Design review of a minibinder against a polyhydroxyalkanoic acid system protein

The target is a polyhydroxyalkanoic acid system protein from Pseudomonadota. Its binding site combines strands, loops and a short stretch of helix, offering exposed backbone, several basic side chains and a hydrophobic patch of leucine and phenylalanine.

Target sequence: MAFINGPVPESFERRVTATAREFERDLRQAWPGVEGGAASLRFRLQDGAQRLVIDIEPAGVRRLGLFELPQLIVRYGFGPGEEAARRALLARLDRAMQKGGG

Starting design, an 80-residue minibinder: GLSPEEQARRFNEEYASRFAELNVEFSPDEDGWYSYIADEGENEIVRLSIPRSKEYLIPELLDELREAIEEYLREKERRQ

Modelled complex:
Amino acid sequence: MAFINGPVPESFERRVTATAREFERDLRQAWPGVEGGAASLRFRLQDGAQRLVIDIEPAGVRRLGLFELPQLIVRYGFGPGEEAARRALLARLDRAMQKGGG
Amino acid sequence: GLSPEEQARRFNEEYASRFAELNVEFSPDEDGWYSYIADEGENEIVRLSIPRSKEYLIPELLDELREAIEEYLREKERRQ
């Protein structure tokens, strides 16, 4: 789980192995009410008073021998709120998306 | 040769002594095989899946995973 030893910042980015469509599929499964999509490369969701915007950017292909692994940069932007709310929301998303990417 | 399951077990055991700095997994799932390898801060080193129809590539894949882990460890040492 990210940020085990420190607070969750209001914004940060991660590199993950996924296509934009795979990320969208997994995020919609984790949060059915999410707005946006892979075509716009932006997702928005709301957990109570806590907003979250996720921007994704295709980042090429990592080659591992004969295997090609699509890469994304995933940028998280939290709206105003408490660190505890950011941490709780991020943990729920990470737990729900653990096998599918990001 | 060894079964995919035995190969996976040996691979996972190969890095078991490094658990303080690495989480290494290569495991079967309902669709085939899944690998997730990350450092102590859960920064992803490798994440991939292969379908059951590509099980024949497991020996080659495990070699690639070893190389990726070793490359990560070399880079980490250079930074210290």

At the start, the binder's third strand (Leu48, Ile50) and second helix (Leu57, Glu60, Leu61, Glu64) cover the target's patch between Leu64 and Leu69. Binder loop residues Glu42 and Glu44 reach target Met1 and Thr17, the backbone of binder Ile45 bonds to target Arg62, and binder Asp29 and Tyr34 meet target Lys99. Each round makes one or more substitutions in the best design so far, called the parent. All structures and binding effects here come from computation, not measurement.

1. Gly41Glu, in a binder loop, is predicted to bind better. The glycine has no lasting contact, whereas the glutamate's backbone hydrogen-bonds to target Arg14. The pose shifts: binder Glu42 settles against target Arg14, and binder Asn43 and Glu44 bond to the backbone of target Arg15, while Glu44 gives up a bond to target Thr17. The gain probably reflects this reseating of the loop more than the added charge. The substitution is carried forward.

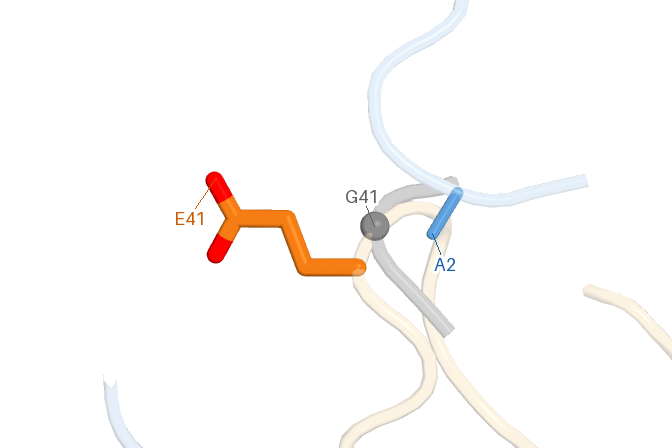
Gly41Glu near target Ala2, with the old binder laid onto the new pose, the old residue in gray, the new in orange and the target in blue. Only one of the repeated predictions is pictured each time, with dashes for its possible hydrogen bonds; a bond that most other predictions lack is treated as absent in the text.

2. Glu44Ser, in the same loop, is predicted to be deleterious. The parent's glutamate pairs backbone to backbone with target Arg15, lies against Val16 and bonds to the backbone of Thr17. Serine may be too short to span that stretch, but the variant cannot be placed reliably on the target, so the explanation is uncertain. Glu44 stays.

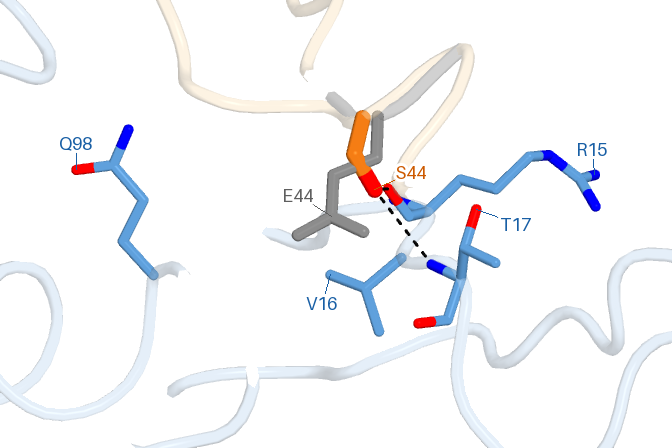
Glu44Ser with target Arg15, Val16, Thr17 and Gln98.

3. Glu42Gly is expected to give a much stronger binder. The loop glutamate rests against target Arg14, while glycine only grazes target Ala2, Arg14, Arg15 and Val16. Elsewhere, binder Leu61 and Leu65 reach target Leu64, as binder Val46 leaves that residue and binder Arg47 leaves target Thr17. Since glycine adds so little contact, it may help by relieving crowding or allowing a more comfortable turn. This variant becomes the parent.

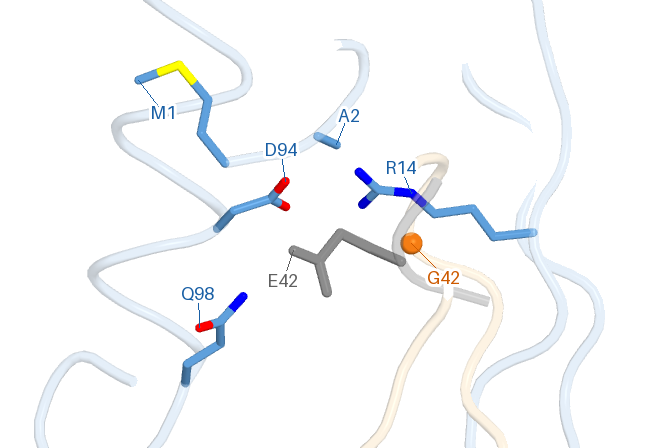
Glu42Gly with target Met1, Ala2, Arg14, Asp94 and Gln98.

4. Leu65Arg, in the second helix, is predicted to bind worse. The leucine sits against target Leu64, which the arginine hardly reaches, although binder Val46 regains contact there. A charged side chain is probably a poor replacement for an aliphatic one beside this hydrophobic patch. The parent is kept.

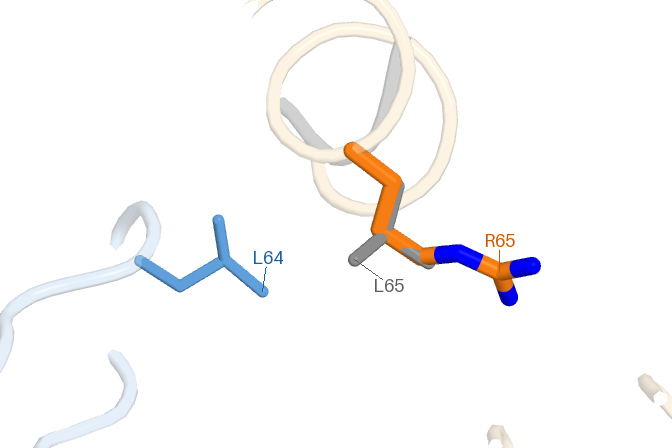
Leu65Arg beside target Leu64.

5. Tyr34Asp in the second strand and Glu64Ala in the second helix are together predicted to be beneficial. Binder position 34 loses its contact and hydrogen bond with target Lys99. The alanine keeps the glutamate's contact with target Leu64 and exchanges target Gly65 for Phe67. Binder Arg47 gains a bond to the backbone of target Gln98, binder Glu67 meets target Leu64, and binder Glu71 forms a salt bridge with target Arg62, while binder Leu48, Leu57 and Leu61 lose some contact with the patch. A small nonpolar residue plausibly suits the patch better than a carboxylate, but neither substitution is tested alone. Both are carried forward.

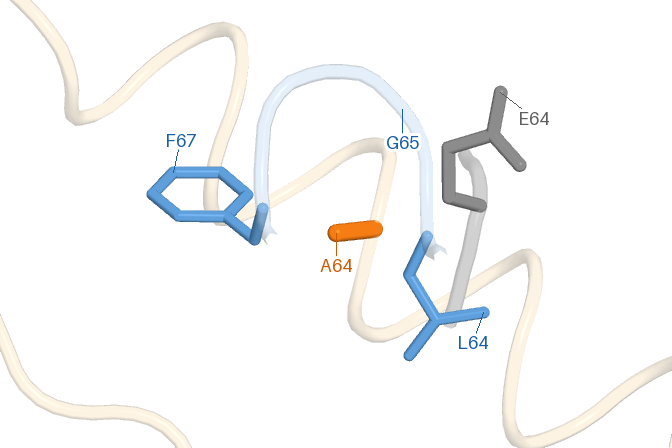
Glu64Ala with target Leu64, Gly65 and Phe67.

6. Tyr36His, in the second strand, is predicted to be harmful. Tyrosine leans against target Gln98, and the smaller histidine finds no stable partner. The loop also loosens: binder Glu40 and Glu41 lose target Phe3, and Glu41 loses its bond to target Arg14, though binder Glu44 gains one to target Thr17. The larger ring may help hold the binder at an angle that seats the loop. Tyr36 stays.

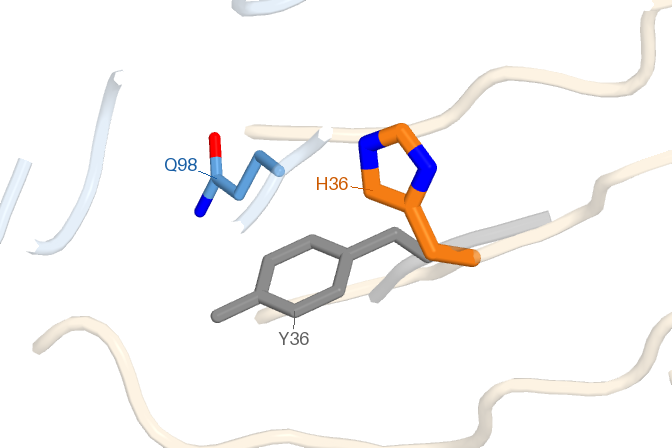
Tyr36His beside target Gln98.

7. With Gln7Ala in the first helix and Asp63Glu in the second, the design is expected to be a weaker binder. Neither position engages the target before or after. Binder Ile50 and Glu67 lose target Phe67 and Leu64 respectively, while binder Glu25 and Leu48 gain target Gln98 and Leu69. The contacts do not clearly explain the result or assign it to either substitution, and both are dropped.

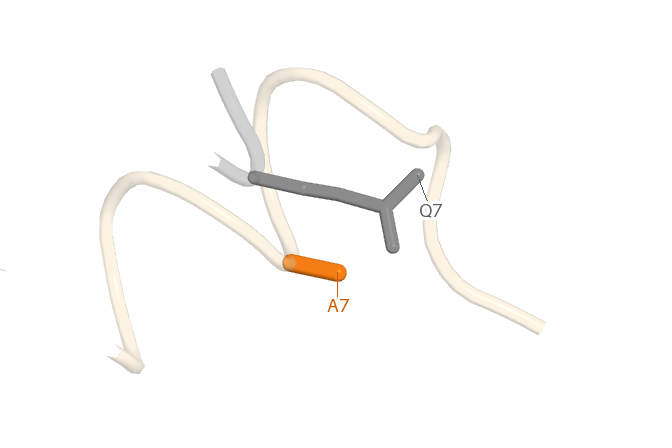
Gln7Ala, with no target residue close enough to be drawn.

8. Asn43His, in the loop, is predicted to bind worse. Asparagine hydrogen-bonds to the backbone of target Arg15, and histidine makes no lasting contact. Binder Glu40 and Glu41 also come away from target Phe3, and Glu41 from Arg14, while binder Glu44 adds a bond to target Thr17. The ring presumably cannot reproduce the geometry of the small amide. The parent is unchanged.

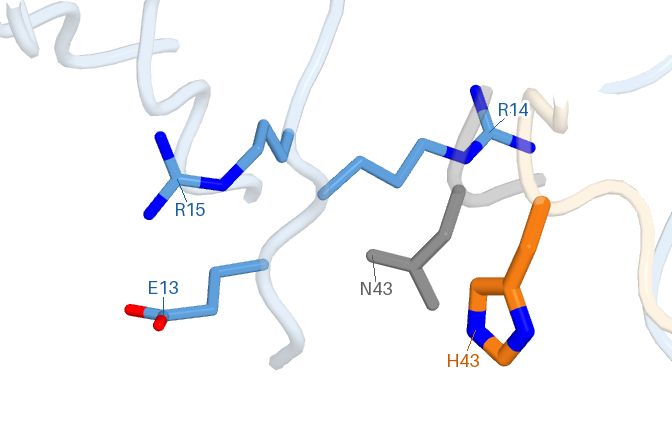
Asn43His with target Glu13, Arg14 and Arg15.

9. Glu25Arg, in the first strand, is predicted to be neutral. The glutamate has no consistent target partner, and the arginine only brushes the target's terminal Gly102. Tolerance of a charge reversal suggests that this position lies outside the working interface. The substitution is not carried forward.

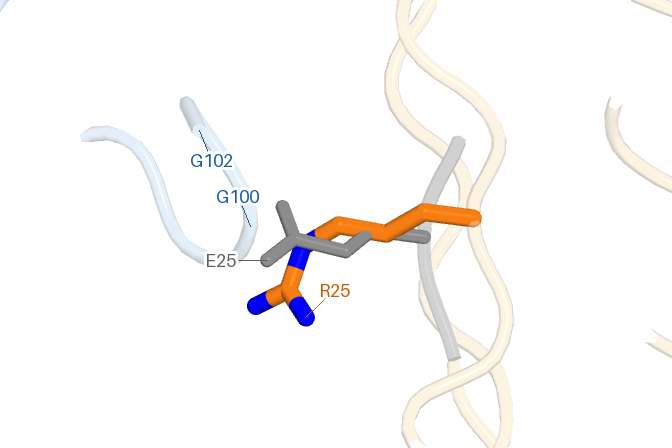
Glu25Arg with target Gly100 and Gly102.

10. The loop substitutions Asp31Lys and Asn43Ala are jointly predicted to be deleterious. Binder position 31 holds no contact in either form. Alanine cannot make the asparagine's side-chain bond to target Arg15, and the backbone bonds from binder Glu41 to target Arg14 and binder Glu44 to target Arg15 also disappear. New bonds to target Thr17 and Gly65 apparently do not compensate. The contacts point toward position 43, although the pair does not isolate it. Neither is kept.

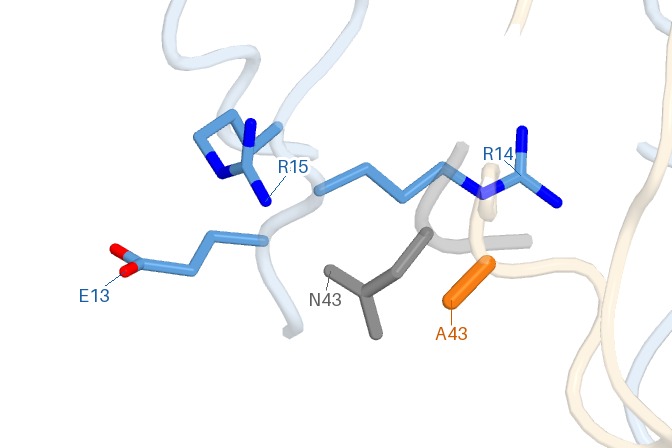
Asn43Ala with target Glu13, Arg14 and Arg15.

11. Glu41Trp is predicted to bind about as well as the parent. The backbone bond to target Arg14 survives, while the side chain moves from target Phe3 to Ile4 and Pro9. Binder Ala20, Glu21 and Ala38 now meet target Phe3, but binder Glu40 and Arg47 lose their bonds to the backbones of target Phe3 and Gln98. The extra packing seems to be an even trade, and Glu41 stays.

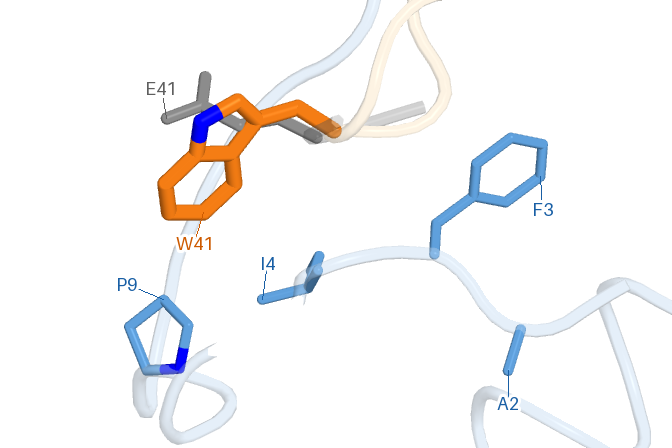
Glu41Trp with target Ala2, Phe3, Ile4 and Pro9.

12. Glu60Met, in the second helix, is predicted to be harmless, with no gain. Both side chains lie against target Leu66, and the other contacts are unchanged. The aliphatic part of glutamate probably supplies all the packing that this edge of the patch can use. The parent is retained.

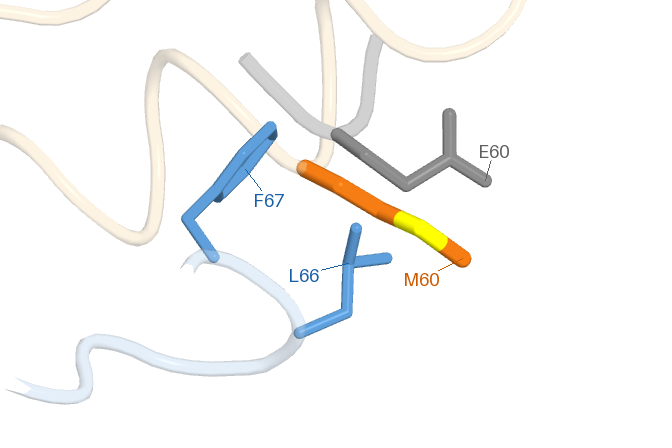
Glu60Met with target Leu66 and Phe67.

13. Asn43Asp is expected to make a weaker binder. Aspartate has nearly the shape of asparagine, yet loses the bond to the backbone of target Arg15. Binder Glu41 lets go of target Phe3 and Arg14, and binder Glu44 trades its pairing with target Arg15 for more contact with Thr17. Because a carboxylate cannot donate a hydrogen bond, the position likely needs a precisely placed donor. Asn43 stays.

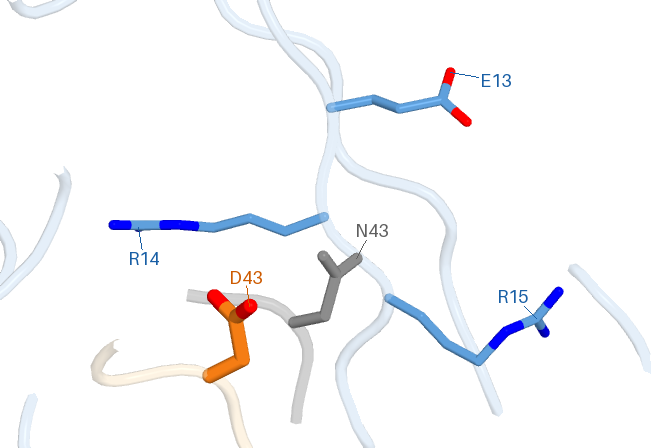
Asn43Asp with target Glu13, Arg14 and Arg15.

14. Glu41Gly, which restores the starting residue, is predicted to be neutral. Contact with target Phe3 is lost, but the backbone bond to target Arg14 remains. The glutamate favored in round 1 thus seems dispensable in this parent, perhaps because the substitutions adopted since then seat the loop without it. The parent keeps Glu41.

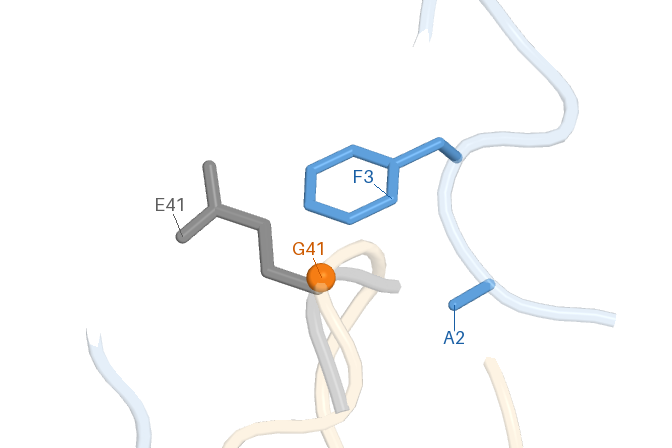
Glu41Gly with target Ala2 and Phe3.

15. Asn43Glu is predicted to be harmful. The longer acid skims target Glu13, Arg14 and Arg15 without making the asparagine's bond. Binder Glu40 and Glu41 lose target Phe3, and Glu41 loses Arg14, while binder Glu44 and Glu67 gain bonds to target Thr17 and Gly65. This again fits a need for a compact hydrogen-bond donor, and the substitution is dropped.

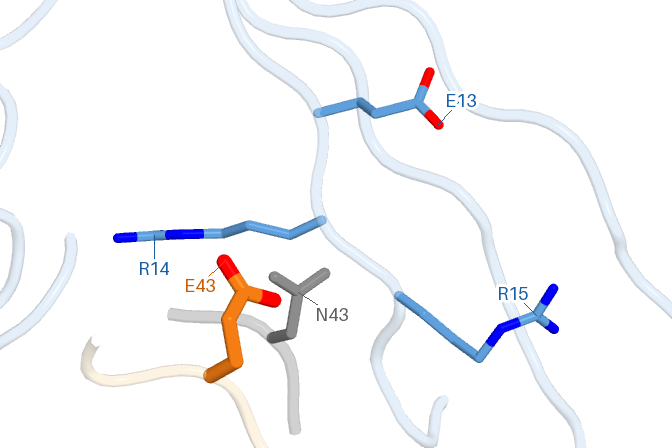
Asn43Glu with target Glu13, Arg14 and Arg15.

16. Ala68Met with Glu71Leu, both in the second helix, is predicted to bind far worse. Methionine keeps the alanine's contact with target Leu64 and extends to Arg62, but leucine abolishes the salt bridge to that arginine. Binder Glu60, Ala64 and Glu67 lose target Leu66, Phe67 and Leu64 respectively, while binder Val46 and Leu48 gain target Leu69 and binder Leu57 gains target Phe67. Lost charge pairing, added bulk or both may displace the helix. Neither substitution is kept.

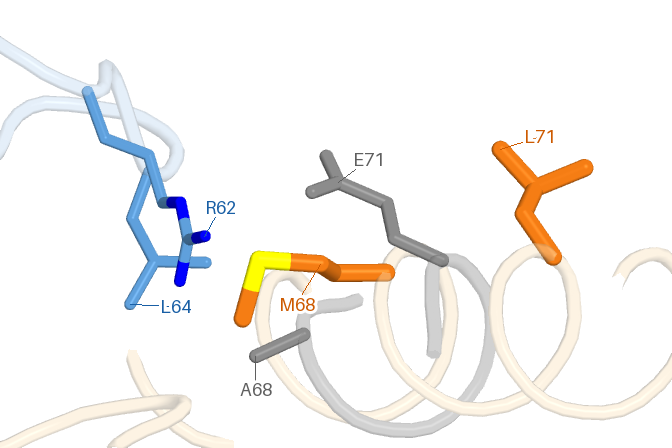
Ala68Met and Glu71Leu with target Arg62 and Leu64.

The best design overall is the variant from round 5, carrying Tyr34Asp, Gly41Glu, Glu42Gly and Glu64Ala. It is predicted to bind far better than the start, and its interface is modelled with confidence.

Final sequence: GLSPEEQARRFNEEYASRFAELNVEFSPDEDGWDSYIADEEGNEIVRLSIPRSKEYLIPELLDALREAIEEYLREKERRQ

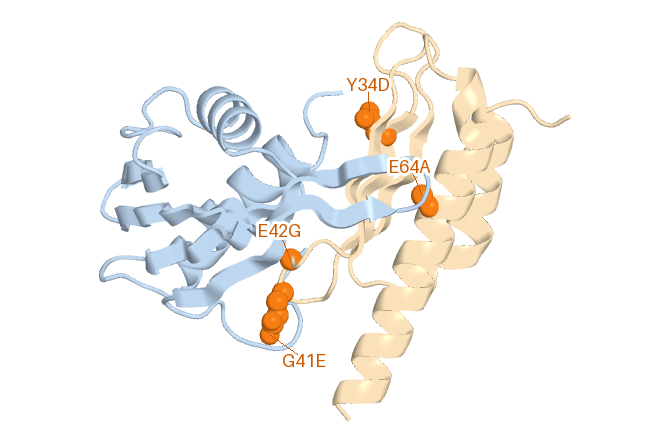
The whole final complex, with the target in pale blue, the binder in pale orange and the side chains that differ from the start as orange spheres.

The predictions favor a binder whose loop at positions 40 to 44 hydrogen-bonds along target Phe3 and Arg14 to Thr17, largely through backbone atoms. They strongly prefer glycine to glutamate at binder position 42, and prefer asparagine at 43, where every variant with a replacement is predicted to bind worse. Glutamate is favored over serine at 44, with less structural certainty. In the final loop, position 41 accepts glycine, glutamate or tryptophan, all of which keep its backbone bond.

Over the target's hydrophobic patch, the favored design presents nonpolar side chains at binder positions 48, 50, 61 and 65, with alanines at 64 and 68. Binder Glu71 pairs with target Arg62, and binder Glu21, Tyr36 and Arg47 gather around target Gln98. The evidence for positions 64, 68 and 71 comes only from paired substitutions, and positions 21, 47, 48, 50 and 61 are supported by contacts alone. Binder positions 25 and 60 tolerate the changes tried, and contact with target Lys99 appears dispensable. The predictions argue against replacing binder Asn43, putting histidine at 36 or arginine at 65, and combining a bulkier residue at 68 with loss of the acid at 71.